Client: The target is a bacterial NAD(P)-dependent oxidoreductase: MGQPRGRALEDQTVGIVGLGGIGQALIRRLKGFGVRMIGIKRHAPQEAQAALGLDWVGGPDQLPELLGRSDVVFLCLPVTPASTGLMNRQTLACMQPHAFLINLSRGGLVDRDALEWALSSGTIAGAGLDVFWQEPPDPDDPIFDLNVLATPHIGGSTDRSLQGILAGVVENIRRVEAGQAPLNCARP

The starting design is a 64-residue minibinder: NRERENIEFLLRILKRFVDDDDDEDDRRIARTLFGLLYRILERRGDDDLAEEFRRIVSRFLRRR

Backbone model:
Amino acid sequence: MGQPRGRALEDQTVGIVGLGGIGQALIRRLKGFGVRMIGIKRHAPQEAQAALGLDWVGGPDQLPELLGRSDVVFLCLPVTPASTGLMNRQTLACMQPHAFLINLSRGGLVDRDALEWALSSGTIAGAGLDVFWQEPPDPDDPIFDLNVLATPHIGGSTDRSLQGILAGVVENIRRVEAGQAPLNCARP
Amino acid sequence: NRERENIEFLLRILKRFVDDDDDEDDRRIARTLFGLLYRILERRGDDDLAEEFRRIVSRFLRRR
Repeated sequence: MGQPRGRALEDQTVGIVGLGGIGQALIRRLKGFGVRMIGIKRHAPQEAQAALGLDWVGGPDQLPELLGRSDVVFLCLPVTPASTGLMNRQTLACMQPHAFLINLSRGGLVDRDALEWALSSGTIAGAGLDVFWQEPPDPDDPIFDLNVLATPHIGGSTDRSLQGILAGVVENIRRVEAGQAPLNCARP
Repeated sequence: NRERENIEFLLRILKRFVDDDDDEDDRRIARTLFGLLYRILERRGDDDLAEEFRRIVSRFLRRR
């Protein structure tokens, strides 16, 4: 009777595309968490798998396998001619409908129109964007009406900017719980 | 529901990034997850998940 049951024991998979600094920070935080971690690396994927202790690492041609297996996909690789538009209509369609895409690298990794299609069609459940196709992003871009949220990032990011965003989030949660309208803080 | 389970999973991931000293990479990951989860929970009626999210945010802000 002391064993956890149900959701707590299910294997969940994080897909990490790019195993450089940001990807390794993510791995460090998730070790010992009880999650399956799989990756894509351009060079020496089997060596990276062993060195980083991941469950599986594939080369770039195996991206569809990672996408089809992952509950959450983190993009952590630089934009190059080879990686521009890595996430396009075909690759986004490989993801699961409940899955989330998190782009922590560069906007150019994701085809903007393909992402808008994937979000509006329910091909994926949502996207978290720390980077954009235009910096600063256009707050009137219709993609921000979808299940995607970007932190507003005008100029350099600071701890104060993050705290301001989070304080607004907490206040809006509290207001809704009290039966009040959330504050209109502009769309991210 | 698979989507609800995945939202719970994102909340658990987020907690791993608000409990430790952070560097710039940790802050980028955390703020992106906060933003996504806020948007998802704003649109859903899962009061229990929203309350958990609020607790995580409050803890993060107190540590700063």

Consultant: Every structure and binding effect discussed here is computed, not measured.

Client: Does the binder's L10->F/R27->M/F53->Y/R64->K variant retain less affinity than the starting design?

Consultant: Yes, it is predicted to retain far less. In helix 1, F10 lies against target V72 and F100, as leucine does. M27 trades a salt bridge with target D159 for contact with L162. Y53 loses target I173 and only grazes V169, while K64 loosens from Q163. Poorer packing may contribute, but the mutations can't be judged separately.

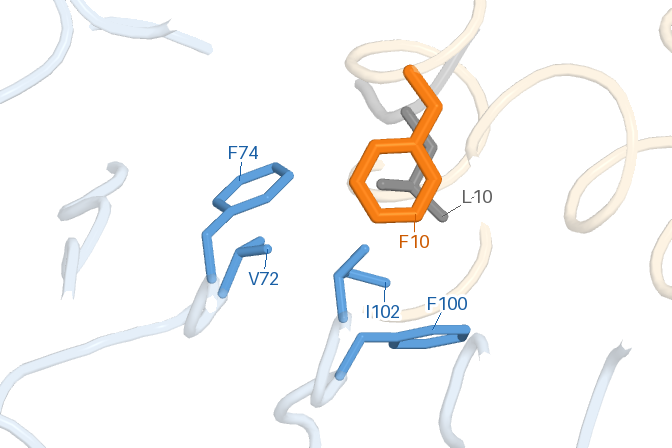
L10->F near target V72, F74 and F100, with the old side chain gray, the new one orange and target residues blue. Only one of the repeated predictions is pictured each time, with dashes for its possible hydrogen bonds; the text counts only contacts that most of the models share.

Client: Would R31->Y/F60->M hurt how this binder sticks?

Consultant: Yes, it's predicted to hurt. R31, in helix 2, forms a salt bridge with target D130, which uncharged tyrosine cannot replace, though it touches I154 and L162. In helix 3, M60 keeps target L166 but loses L162. Either loss could matter.

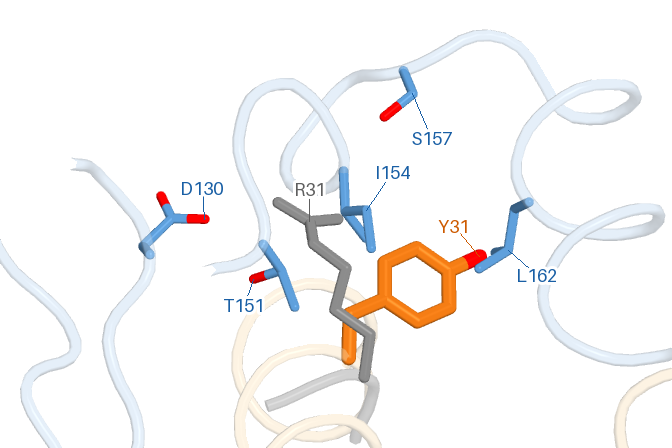
R31->Y with target D130, I154 and L162.

Client: With N6->M/E51->V, does the binder become less sticky?

Consultant: Yes, much less sticky in the model. N6 hydrogen-bonds to the target backbone at D71 and H98, whereas methionine only rests on F100. V51 removes a negative charge near target E177, which looks favorable, but the binder shifts position. I suspect the lost hydrogen bonds help anchor helix 1.

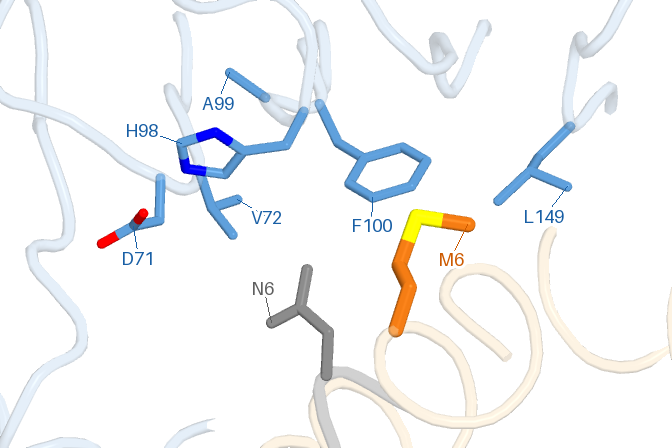
N6->M with target D71, H98 and F100.

Client: Does the R28->M/R31->P variant retain less affinity?

Consultant: Yes, far less is expected. Both arginines pair with target D130, and R28 also hydrogen-bonds to the backbone of L104. M28 just brushes target I22 and L104, and P31 touches I165. The acid loses both partners, and proline may also strain helix 2.

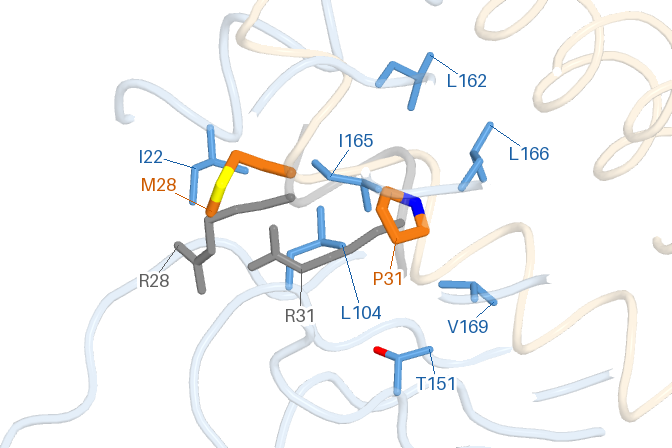
R28->M/R31->P with target I22, L104 and I165.

Client: Would I7->V/F9->L hurt binding?

Consultant: No, it should actually help, and this becomes the best design so far. V7 keeps isoleucine's contact with target F100. L9 touches less than phenylalanine, retaining target Q12 and V72. Meanwhile, binder N6 gains a hydrogen bond to target Q12, and binder I13 reaches target F74. Smaller side chains may let helix 1 settle better, though neither mutation is tested alone.

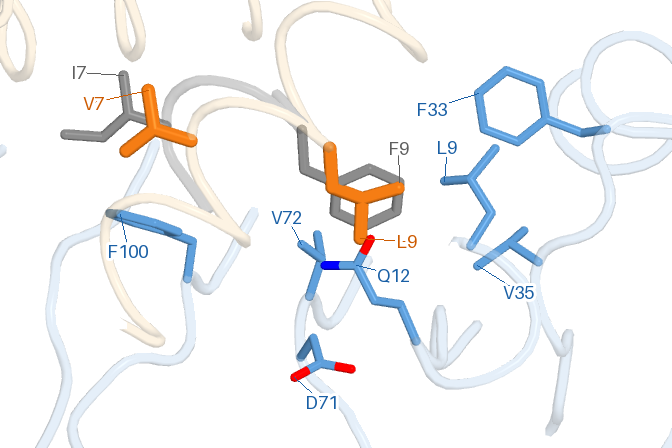
I7->V/F9->L with target Q12, V72 and F100.

Client: With L10->D/R16->Q/F17->L/D26->Q added to that design, is the binder less sticky?

Consultant: Yes, far less by prediction, and no reliable placement emerges. D10 would put a charge against hydrophobic target V72 and F100. The other mutations all alter partners of target R29: R16 bonds to its backbone, F17 lies against it, and D26 pairs with its charge.

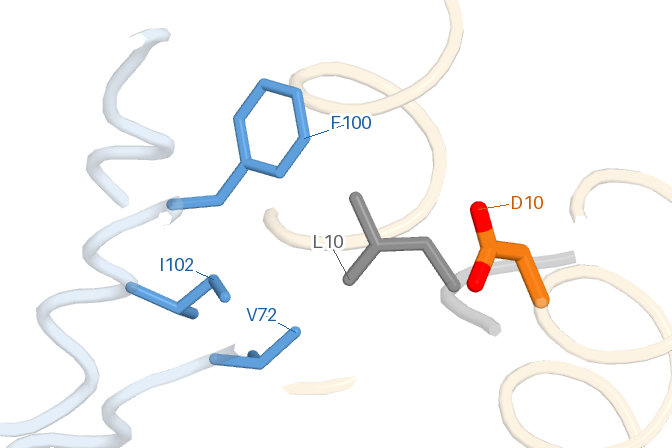
L10->D laid onto the earlier design's pose, with target V72, F100 and I102.

Client: Does L10->A/D25->F/R39->L/F60->M retain less affinity than the best design so far?

Consultant: Yes, the prediction is far less, with the docking too uncertain to show new contacts. Leucine cannot reproduce R39's hydrogen bonds to the target backbone at F144, D145 and L146. Alanine offers target V72 and F100 less surface, F25 puts a bulky ring by target I22, and M60 removes one from L162 and L166.

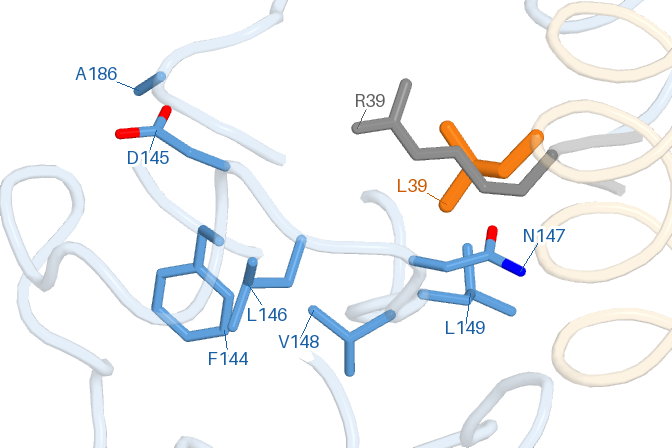
R39->L with target F144, D145 and L146.

Client: Would L9->R/L10->F/D20->Q/R64->M hurt binding?

Consultant: Yes, it's predicted to hurt badly, leaving no trustworthy arrangement. R9 and F10 would add charge and bulk where leucines meet target V72. In the binder's loop, Q20 cannot keep the salt bridge to target R29. R64 hardly reaches target Q163, so it has little contact to lose.

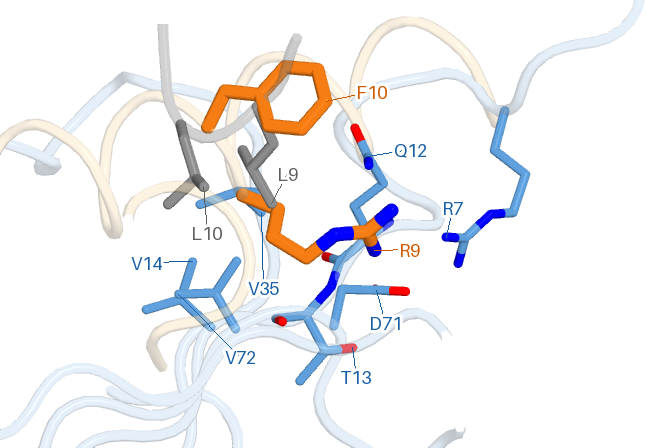
L9->R/L10->F laid onto the earlier design's pose, with target Q12, D71 and V72.

Client: With I13->T/I29->L/L36->F/V57->T, does the binder become less sticky?

Consultant: Yes, much less sticky, as computed. T13 keeps target L30 but loses F74, and T57 moves from target V170 to V169. L29 and F36 keep their contacts, adding target L104 and L149 respectively. Polar threonines on hydrophobic surfaces are plausible culprits, but this step doesn't isolate them.

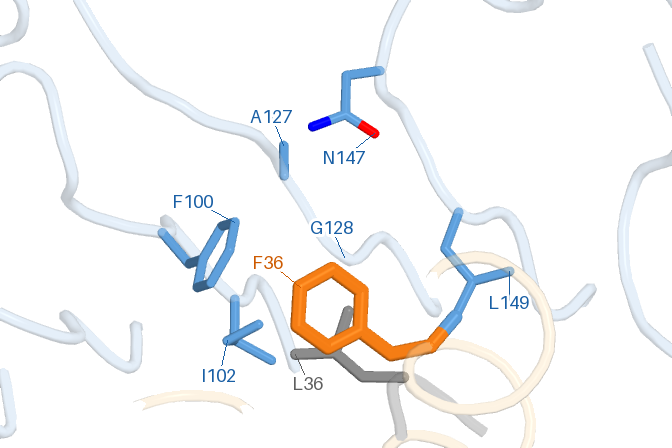
L36->F with target F100, I102 and L149.

Client: Does E5->D/F17->R/D22->E/I40->M retain less affinity?

Consultant: Yes, far less in the model, which cannot place the binder with confidence. E5 forms a salt bridge and a backbone hydrogen bond with target R7, which shorter aspartate may struggle to reach. R17 would replace a ring on target L26 and R29 with a charge that could repel R29. D22 only skims target R29, and M40 changes a partner of target F100.

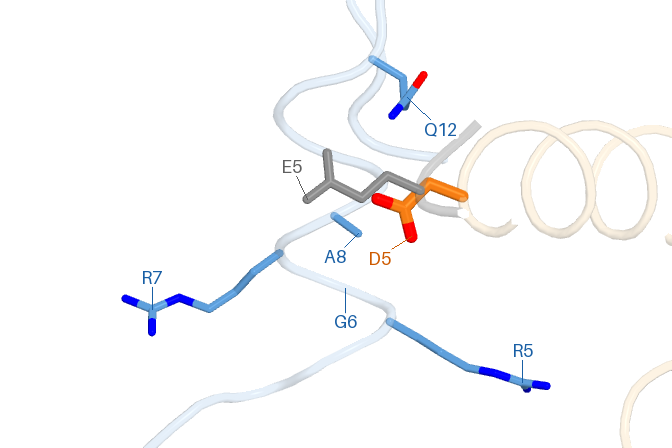
E5->D with target G6, R7 and Q12.

Client: Would E5->K/N6->P/R28->Q/F60->M hurt binding?

Consultant: Yes, a large loss is predicted. K5 gives up target R7. P6 loses the hydrogen bonds to target Q12, D71 and H98, and may distort helix 1. Q28 still hydrogen-bonds to target L104 and D130, but without the charge pairing, and M60 has no lasting contact. Several anchors seem to weaken together.

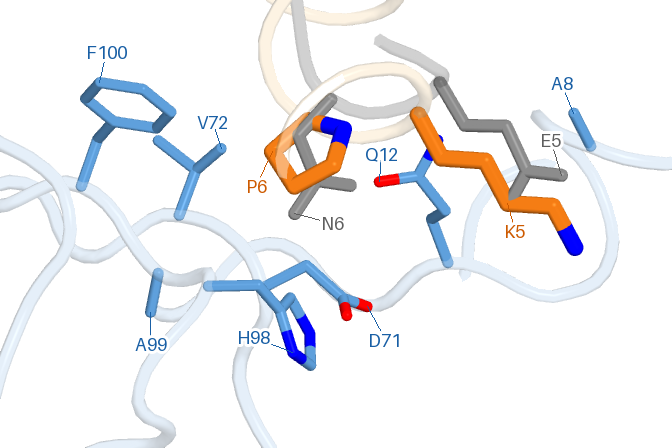
E5->K/N6->P with target Q12, D71 and H98.

Client: With just E5->D/L10->F, is the binder less sticky?

Consultant: Yes, it's expected to be far less sticky, with no dependable placement. Aspartate shortens the reach toward target R7, and phenylalanine may crowd target V72 and F100. Every substitution at position 10 accompanies a large predicted loss, suggesting that leucine fits well, although other mutations are always present.

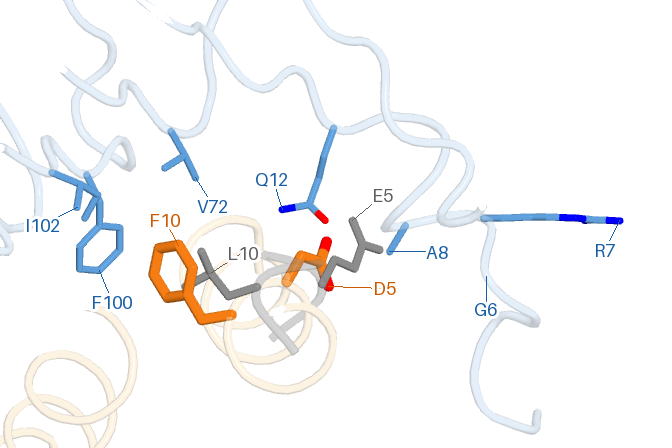
E5->D/L10->F with target R7, V72 and F100.

Client: Does E8->V/Y38->R retain less affinity?

Consultant: No, it is predicted to retain about the same, and isn't carried forward. Neither residue at position 8 holds a steady contact. R38 keeps target V169 while losing tyrosine's contacts with I173 and C185, so the ring appears dispensable.

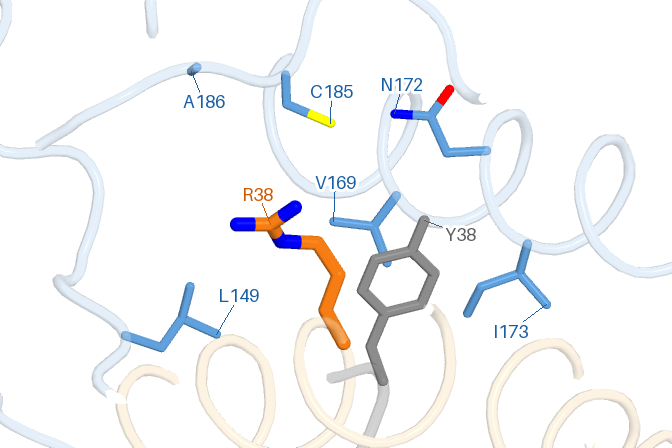
Y38->R with target V169, I173 and C185.

Client: Would L36->F/R43->E hurt binding?

Consultant: No, likely no real effect, so the best design so far stands. F36 covers the same target strands at F100, I102, A127 and G128, and adds G126. E43 loses arginine's hydrogen bond to target N147. Either both changes are tolerated or they offset each other.

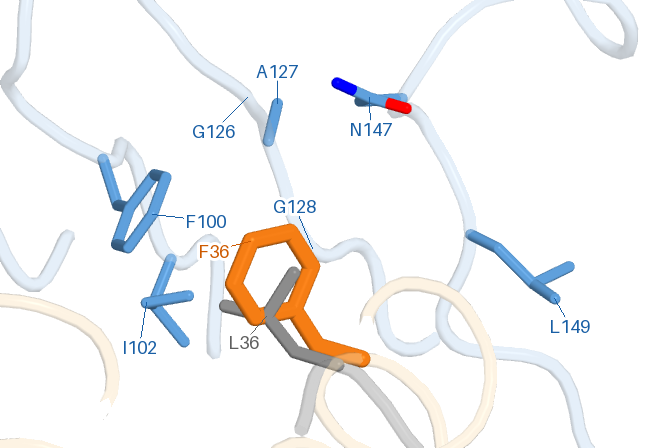
L36->F with target F100, I102, G126 and G128.

Client: With R16->Y/F34->I, does the binder become less sticky?

Consultant: Yes, the model makes it less sticky. Y16 lies against target R29 and F33 but loses the hydrogen bond to R29's backbone. I34 still touches target L166, though with a smaller side chain. The missing bond or the reduced bulk could be responsible.

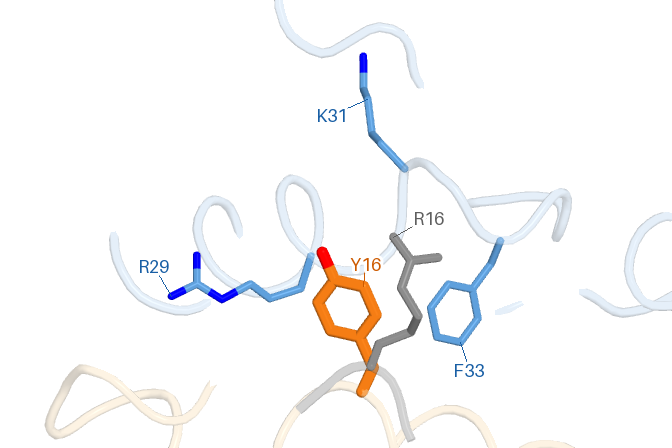
R16->Y with target R29, K31 and F33.

Client: Does I13->L/G35->P/L36->F/Y38->R retain less affinity?

Consultant: No, it is predicted to hold more, and becomes the best design so far. L13 trades target F74 for R29 and F33, keeping L30. Where glycine scarcely meets target L149, P35 nestles against T151, P152 and I165. F36 adds target G126 and A150, and R38 exchanges target C185 for N172.

Proline usually disrupts a helix, but here its ring may fill space that glycine leaves empty. F36 and R38 each appear in an earlier neutral step, which points toward L13, P35 or the combination.

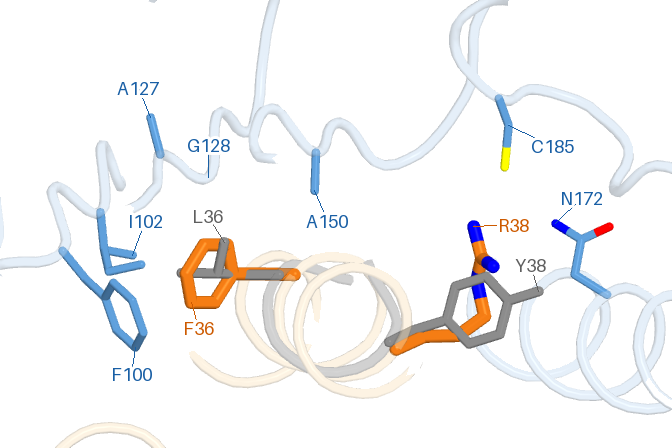
L36->F/Y38->R with target F100, A150 and N172.

Client: Would F34->I/E42->R/D48->E/R64->Q hurt that design's binding?

Consultant: Yes, it's predicted to hurt. I34 keeps target L166 but loses L162, and R42 loses target V176. Position 48 stays away from the target, and position 64 still only grazes Q163. Both steps containing F34->I fare worse, hinting that the ring is useful.

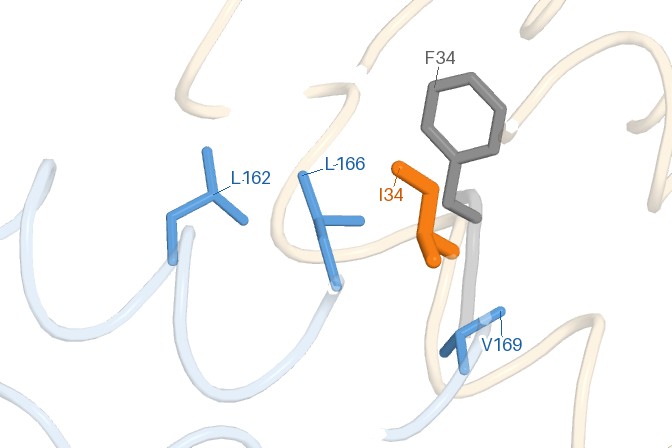
F34->I with target L162, L166 and V169.

Client: With E5->W/N6->K/R12->I/T32->Y, is the binder less sticky?

Consultant: Yes, far less by prediction, and its position becomes uncertain. Lysine is unlikely to reproduce N6's hydrogen bonds to target Q12, D71 and H98. W5 and Y32 could crowd target Q12 and L104 respectively, while I12 shortens a side chain resting on target F33.

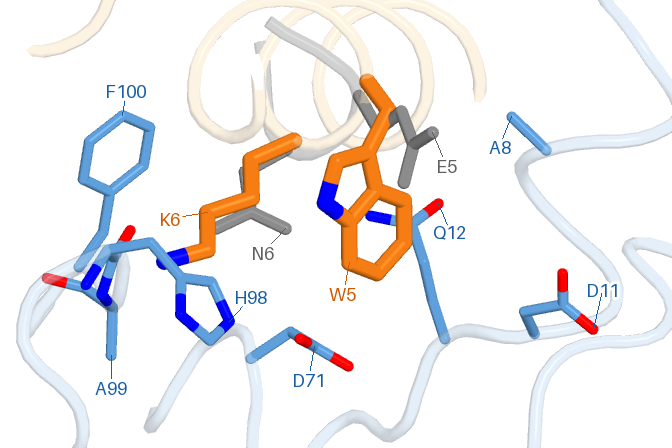
E5->W/N6->K laid onto the earlier design's pose, with target Q12, D71 and H98.

Client: Which design comes out best overall?

Consultant: The one combining I7->V/F9->L with I13->L/G35->P/L36->F/Y38->R. It is predicted to bind better than the start, with a confidently modelled interface.

Its sequence is: NRERENVELLLRLLKRFVDDDDDEDDRRIARTLFPFLRRILERRGDDDLAEEFRRIVSRFLRRR

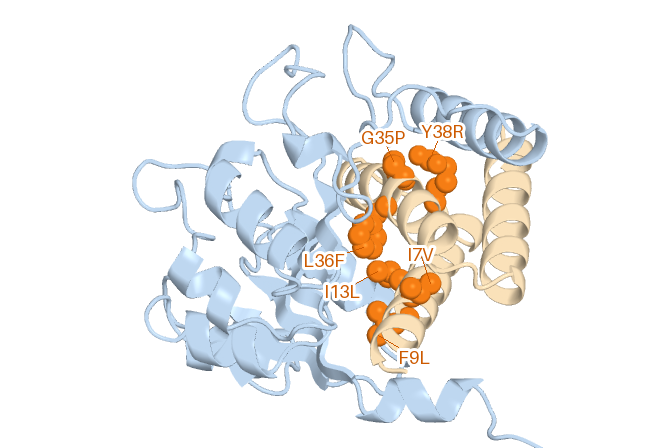
The whole final complex, with the target pale blue, the binder pale orange and side chains that differ from the start as orange spheres.

Client: What does this target want from a binder?

Consultant: The predictions favor a hydrophobic center with polar anchors around it, though mutations come in groups, so individual preferences are inferred. Binder V7, L10, L33, F36 and I40 cover the target strands around F100 and I102. Leucines suit binder positions 9 and 13, and P35 fits against target T151, P152 and I165. Binder F34 and F60 provide rings for target L162 and L166, with F53 and V57 along the same target helix.

Among polar residues, the predictions favor binder N6 bonding to target Q12, D71 and H98, and binder R28 and R31 pairing with target D130. Target R29 takes salt bridges from binder D20 and D26 and a backbone hydrogen bond from R16, while binder R39 bonds to the target loop around L146.

They argue against replacing L10 or N6, removing the charges facing target D130, giving up the rings at binder positions 34 and 60, or putting polar side chains on the hydrophobic patches. Binder positions 8, 38 and 43 appear more forgiving.